Client: How does a binder grip a site where helices and a loop present acidic, basic and aromatic side chains close together? The target is phosphoribosyl-ATP pyrophosphatase from Gammaproteobacteria, and the binder is a nanobody.

Target: MSEVLQQLARTLEARKGADAGESYVASLHHRGLNKILEKVGEEATEVILAAKDAGKDGGREALIGEVADLWFHCMVMLSHLDIDSGEVVQCLDRRMGVSGHAEKAARAPRDN

Starting nanobody: EVQLVESGGGLVQAGGSLRLSCVASGITLRLLEMAWYRQPPGNERDWVATIFADEIMYADSVKGRFTVSRDNAKNTLYLQMNSLEPEDTATYYCWDDLNQIWGQGTLVTVSS

Predicted complex (target, then binder):
């Protein structure tokens, strides 16, 4: 699972330099942050609408697709702002447990 | 194993139409940025169109004549080519941007 997200993140970084006339991802970066945020908002709305219909025939697949599109555009947003999407995963990891409390064996390098 | 197989090429007279297919295995097309490229005889490979979800981009030379679509149930990408001109003669390839994979190509010849 994490492997798929890591591969997607690498692809999205590579597409920043692609021809904006030919690549969807490059076109988003070229148009700028406001366009990317517009897509994030649109996909979030589509997720909400699809969730209301998830119990109907085909609704599960539709919802999964809209959530995937939302995640995709969030990752484009992070890439545009030069934020590694792995930092979001690390944030969630810190919330899920006491893993930081259990890491006592080696002192971490000094952080600023 | 990810594979892309194009079909539907052939000989057609100017003004005619063809529909190309790209069948994918090992991946789900609806979650990917996919593209059509073409390579005219003795020339460089040219971009034709890109699709991601419901977003489609076309090269100026084919806009209005070519239409990209996707059938999720068949995991197949289509290129509908109308009003064909001799300049459209090329080997047509589908491209999976995420996995960096080309299909084997299908030859389209447009006679005057």

Consultant: It has to cover the greasy surfaces while finding partners for any polar groups it buries. All the structures and binding changes here are computer predictions, not measurements. Numbering runs sequentially along each chain, without an antibody scheme. Each variant edits the nanobody and is compared with the reference, the best design so far.

Client: What does Asp97 to Ser do in CDR3?

Consultant: It outperforms the start in silico and becomes the reference. Asp97 forms a salt bridge with target Arg15, whereas serine only rests against it. Binder Glu33 takes over that bridge and gains a hydrogen bond to target Ser23, while binder Tyr37 gains one to target Glu22. Removing one acid may free the arginine for a better-placed partner.

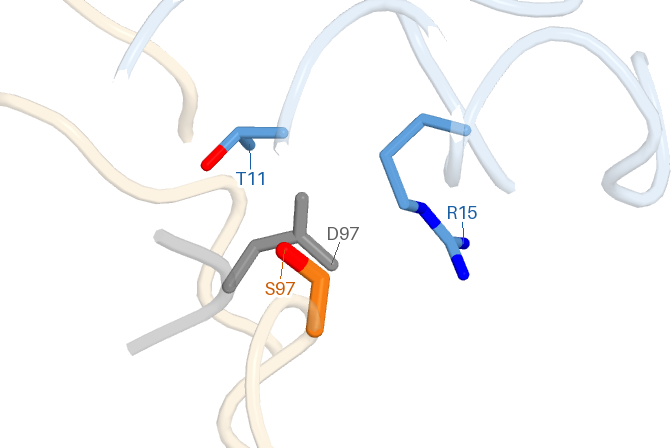
Asp97 to Ser near target Thr11 and Arg15, with the old side chain gray, the new one orange and target residues blue. These views use one predicted model apiece and draw its polar contacts as dashes; the text follows the consensus of the predictions, so the two can differ.

Client: And Met57 to Val in CDR2, with Leu98 to Val in CDR3?

Consultant: The predicted effect is strongly negative, and no reliable pose emerges. Met57 lies across target Glu22, Ser23 and Tyr24, while Leu98 grazes the helix around target Thr11. Valine may be too short, but either edit could be responsible.

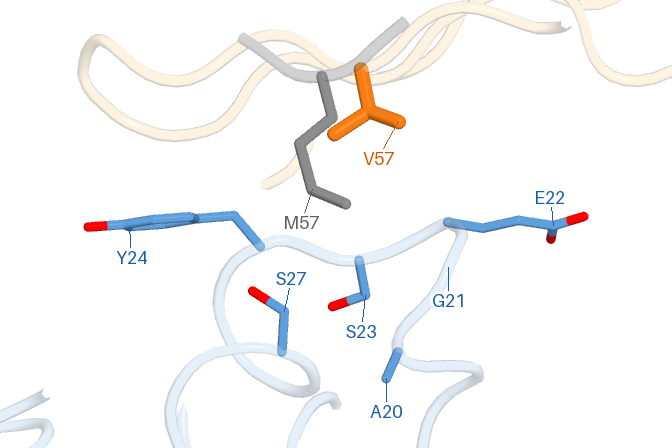
Met57 to Val beside target Glu22, Ser23 and Tyr24.

Client: What about Glu33 to Asn in CDR1?

Consultant: It underperforms badly in silico, leaving the binding mode uncertain. Besides pairing with target Arg15, Glu33 hydrogen-bonds to target Ser23 and the backbone of Tyr24. A shorter, neutral amide probably cannot sustain that network.

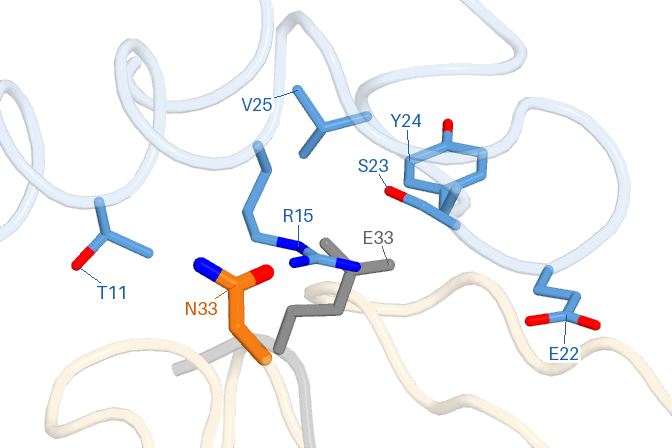
Glu33 to Asn, overlaid on the reference pose, near target Arg15, Ser23 and Tyr24.

Client: Suppose we combine Leu32 to Ile in CDR1 with Glu55 to Met in CDR2?

Consultant: The predicted effect is negative. Position 32 only brushes the target either way. Methionine keeps Glu55's packing on target Tyr24 and avoids the like charge of target Glu43, but loses the salt bridge to target Lys39. That loss is the likelier cause, though the edits are not separated.

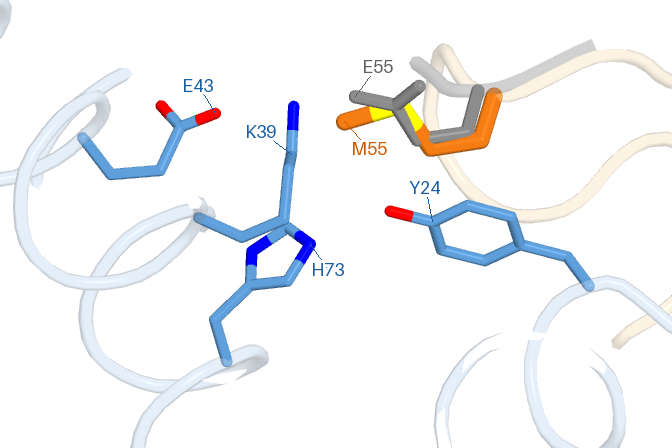
Glu55 to Met near target Tyr24, Lys39 and Glu43.

Client: How does Leu98 to Phe fare?

Consultant: This variant outperforms the reference in silico and replaces it. Where leucine hardly reaches the surface, phenylalanine settles against target Thr11, Arg15, Val25 and Phe72. The pose shifts, and binder Arg30 gains a salt bridge to target Glu66. The broad ring seems to fill space that leucine leaves open.

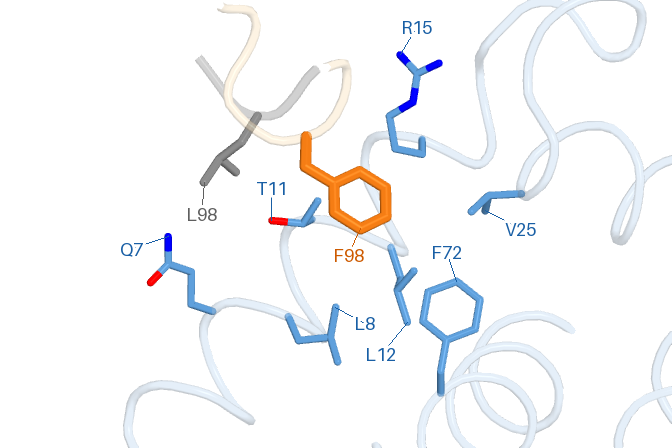
Leu98 to Phe among target Thr11, Arg15, Val25 and Phe72.

Client: What happens with Glu55 to Val?

Consultant: The predicted effect is large and negative. Valine still touches target Tyr24 but cannot pair with Lys39, and binder Phe98 loses contact with target Arg15, Val25 and Phe72. As with methionine, nonpolar contact apparently cannot replace the salt bridge.

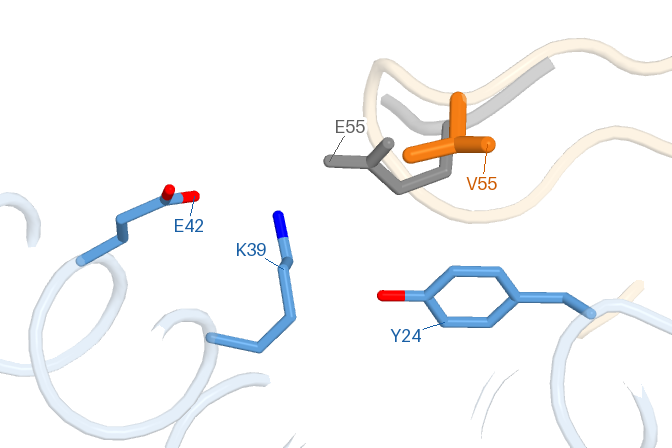
Glu55 to Val near target Tyr24, Lys39 and Glu42.

Client: And Glu55 to Tyr together with Ser97 to Ile?

Consultant: The pair heavily underperforms in silico and yields no dependable pose. Tyrosine removes the charge facing target Lys39, while isoleucine adds bulk where serine skims target Arg15. Either could be disruptive.

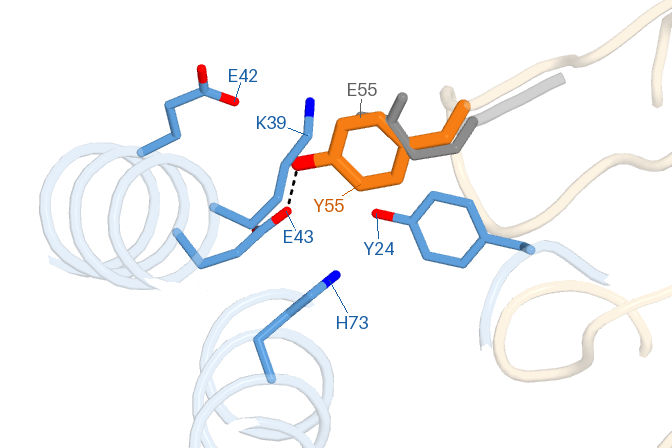
Glu55 to Tyr near target Tyr24, Lys39, Glu42 and Glu43.

Client: What does reversing a CDR2 charge, Asp54 to Lys, do?

Consultant: The predicted effect is neutral, so the reference stays. Asp54 has no consistent partner, and lysine forms a salt bridge with target Glu66. If that pair is exposed to water, it may be worth little.

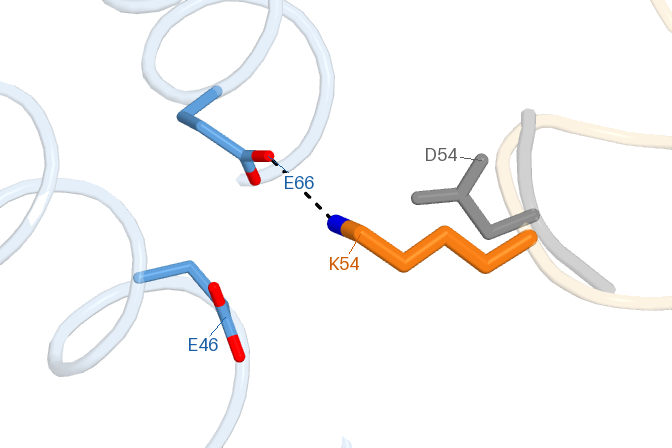
Asp54 to Lys near target Glu46 and Glu66.

Client: How about Leu31 to Asp in CDR1 and Thr50 to Asn in CDR2?

Consultant: Together they underperform by a wide margin in silico, with no trustworthy placement. Leu31 grazes target Ala68, so aspartate would approach an acidic helix. Thr50 hydrogen-bonds to the backbone of target Glu22, a geometry asparagine may not match. The two effects cannot be untangled here.

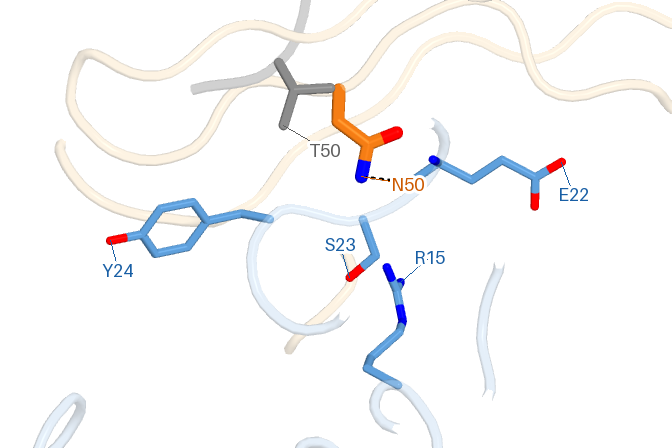
Thr50 to Asn near target Glu22, Ser23 and Tyr24.

Client: What of Glu33 to Asp with Phe98 to Tyr?

Consultant: The predicted effect is sharply negative, and the pose is unresolved. Aspartate keeps the charge but may fall short of target Arg15 and the backbone of Tyr24 and Val25. Tyrosine brings a hydroxyl toward the greasy target residues Val25 and Phe72. Either small change might upset the fit.

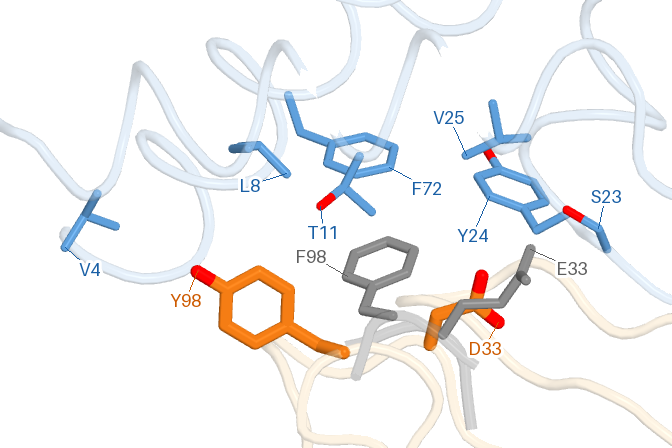
Phe98 to Tyr and Glu33 to Asp near target Thr11, Tyr24, Val25 and Phe72.

Client: And Arg30 to Glu in CDR1?

Consultant: It underperforms in silico. Arginine forms salt bridges with target Glu66 and Asp69, whereas glutamate merely skirts target Gly65. This acidic stretch appears to prefer a positive neighbor.

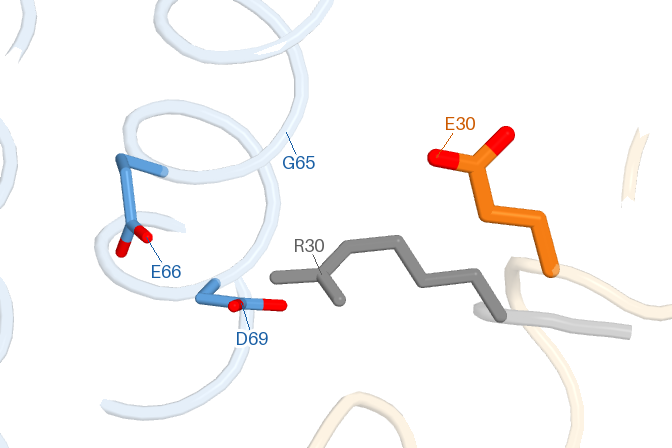
Arg30 to Glu near target Gly65, Glu66 and Asp69.

Client: What does Thr50 to Ala do?

Consultant: The predicted effect is strongly negative, with no convincing pose. Alanine lacks the hydroxyl that bonds to the backbone of target Glu22. Since this is the only edit, it suggests that threonine helps hold the target loop in register.

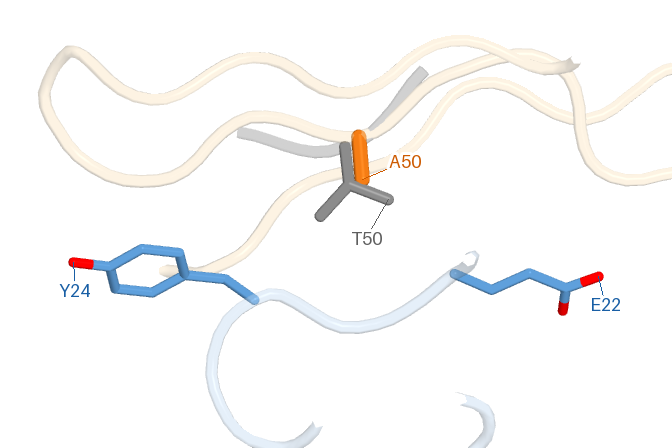
Thr50 to Ala near target Glu22 and Tyr24.

Client: How does Glu33 to Val compare?

Consultant: It severely underperforms in silico, and its placement is uncertain. Valine can neither pair with target Arg15 nor accept hydrogen bonds from Ser23 and the backbone of Tyr24 and Val25. Taken with the asparagine and aspartate variants, this suggests a need for both charge and reach.

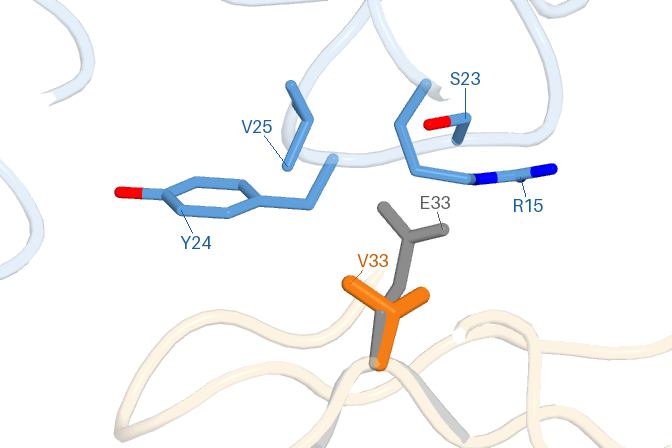
Glu33 to Val, overlaid on the reference pose, near target Arg15, Ser23, Tyr24 and Val25.

Client: What about Leu31 to Phe, with Ala53 to Ser in CDR2?

Consultant: The predicted effect is positive, and both edits enter the reference. Phenylalanine lies against target Gly65 and Ala68, whose small size leaves room for a ring. Serine turns a faint contact with target Asp69 into a hydrogen bond, although binder Arg30 loses its bridge to target Glu66. Either edit, or both, may supply the gain.

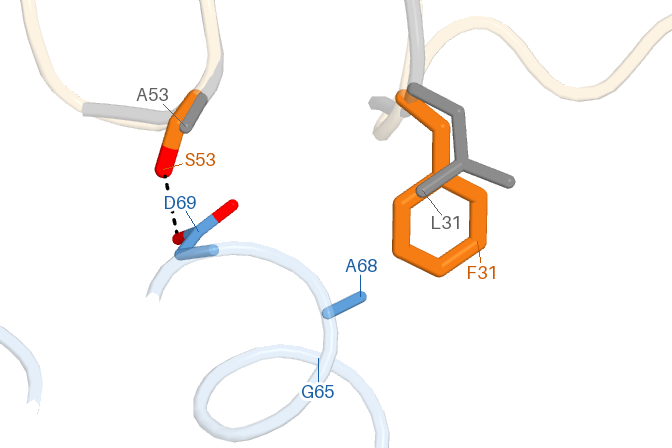
Leu31 to Phe and Ala53 to Ser near target Gly65, Ala68 and Asp69.

Client: And Asp54 to Lys on this reference?

Consultant: It comes out level in silico and is not kept. Lysine replaces a like-charge encounter with target Glu66 by salt bridges to Glu43 and Glu66. The contacts look more favorable, so they do not explain the tie.

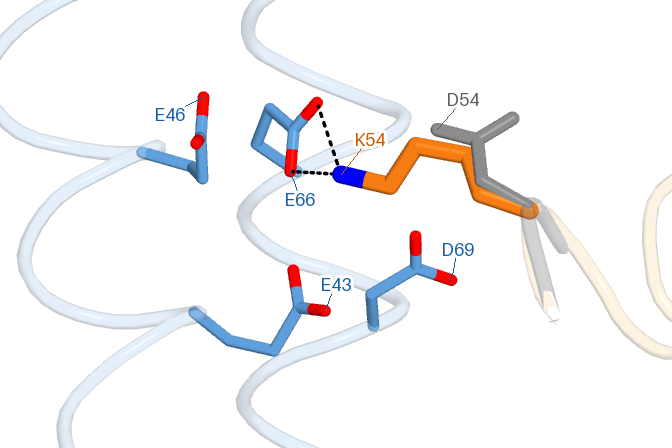
Asp54 to Lys near target Glu43, Glu46, Glu66 and Asp69.

Client: Suppose Arg30 to Tyr comes with Thr50 to Lys?

Consultant: That variant underperforms greatly in silico. Tyrosine trades the bridge to target Asp69 for packing on Phe72. Lysine pairs with target Glu22 and bonds to the backbone of Gly21 instead of Glu22. The pose shifts, costing binder Glu33 its bond to target Ser23 and binder Trp47 its contact with target Glu22. The new contacts seem to come at the expense of the loop's fit, though neither edit is isolated.

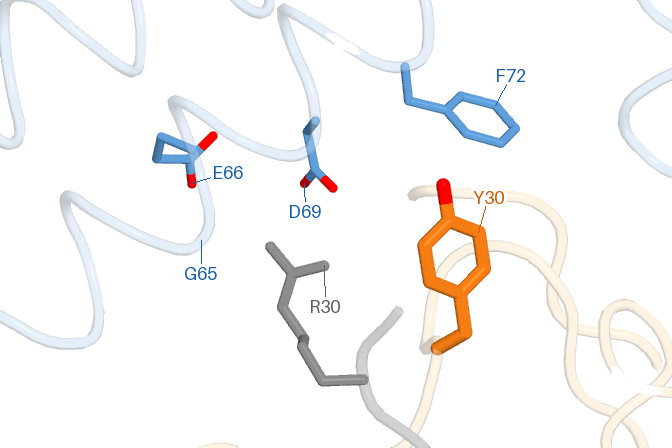
Arg30 to Tyr near target Glu66, Asp69 and Phe72.

Client: What do Ser97 to Asn and Gln100 to Glu do in CDR3?

Consultant: Their predicted effect is negative. Asn97 engages target Arg15 more closely than serine does, adding a backbone hydrogen bond, and Glu100 just reaches it where glutamine has no regular contact. Meanwhile binder Glu33 loses its bridge to that arginine, and binder Phe98 loses target Arg15 and Val25. The newcomers may draw the arginine away from more useful partners.

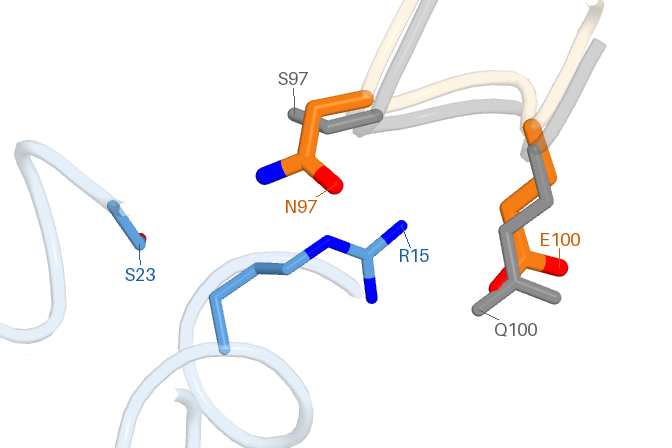
Ser97 to Asn and Gln100 to Glu near target Arg15 and Ser23.

Client: And Leu29 to Val in CDR1?

Consultant: It underperforms in silico. Neither side chain has a lasting target contact. Binder Phe98 loses target Val25, but that also happens in a neutral variant, so the contacts leave this result unexplained.

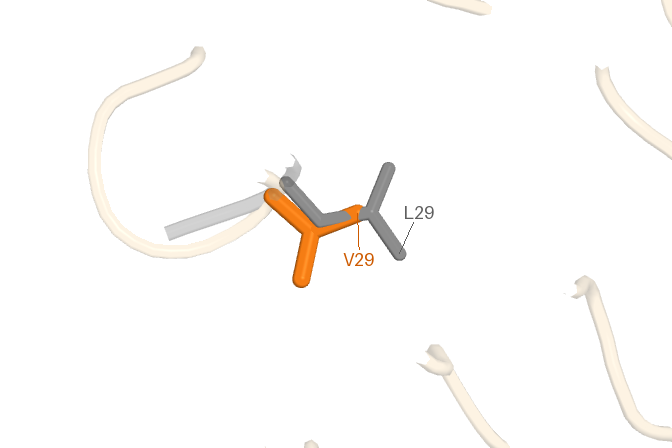
Leu29 to Val, with no target residue close enough to show.

Client: How does Leu32 to Thr fare?

Consultant: The predicted effect is negligible, and the reference stands. Neither residue consistently touches the target. Binder Arg30 regains target Glu66 and binder Ser97 hydrogen-bonds to target Arg15, without a net benefit.

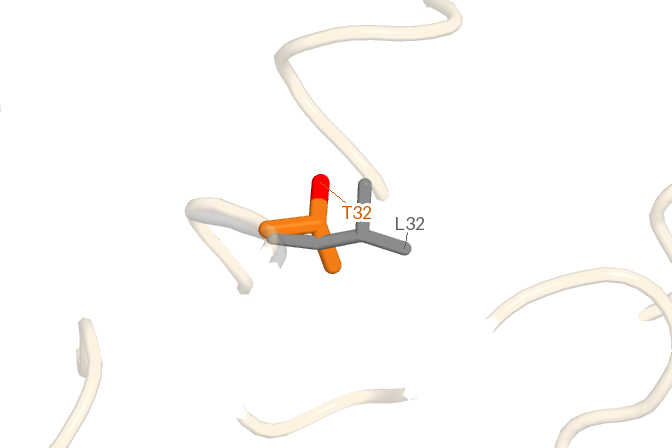
Leu32 to Thr, with no target residue near enough to draw.

Client: Which design is best overall?

Consultant: The one carrying Asp97 to Ser, Leu98 to Phe, Leu31 to Phe and Ala53 to Ser. It far outperforms the start in silico, though its predicted interface is only moderately certain.

Final nanobody: EVQLVESGGGLVQAGGSLRLSCVASGITLRFLEMAWYRQPPGNERDWVATIFSDEIMYADSVKGRFTVSRDNAKNTLYLQMNSLEPEDTATYYCWDSFNQIWGQGTLVTVSS

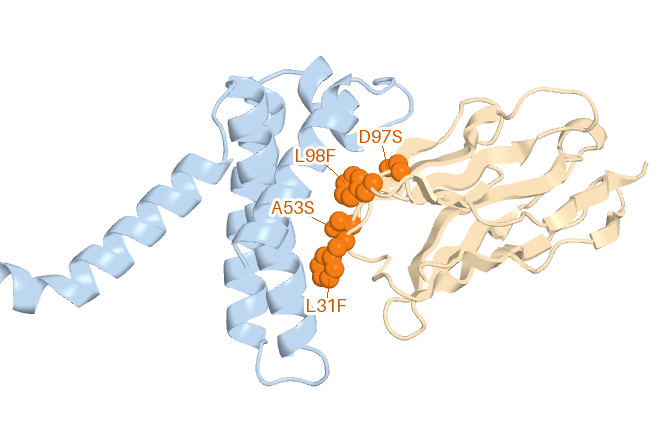
The final complex, with the target pale blue, the binder pale orange and side chains that differ from the start as orange spheres.

Client: So what does this target want from a binder?

Consultant: The predictions favor a precise polar grip on the target's loop and its flanks: binder Glu33 reaching target Arg15, Ser23 and the neighboring backbone, Thr50 offering a hydroxyl to the Glu22 backbone, and Glu55 pairing with Lys39. Around these, they favor binder Phe98 against target Val25 and Phe72, with binder Trp47, Phe52 and Met57 retained as packing, though those three are never edited alone. Along the target's acidic helix they favor binder Arg30, plus Phe31 and Ser53 as a pair.

They favor a small, neutral residue at binder position 97, and disfavor shortening or neutralizing Glu33, replacing Thr50 or Glu55, trimming Leu29, or putting an acid at position 30. Extra salt bridges from position 54 bring no predicted gain, so a new contact should be judged by what happens to the whole interface.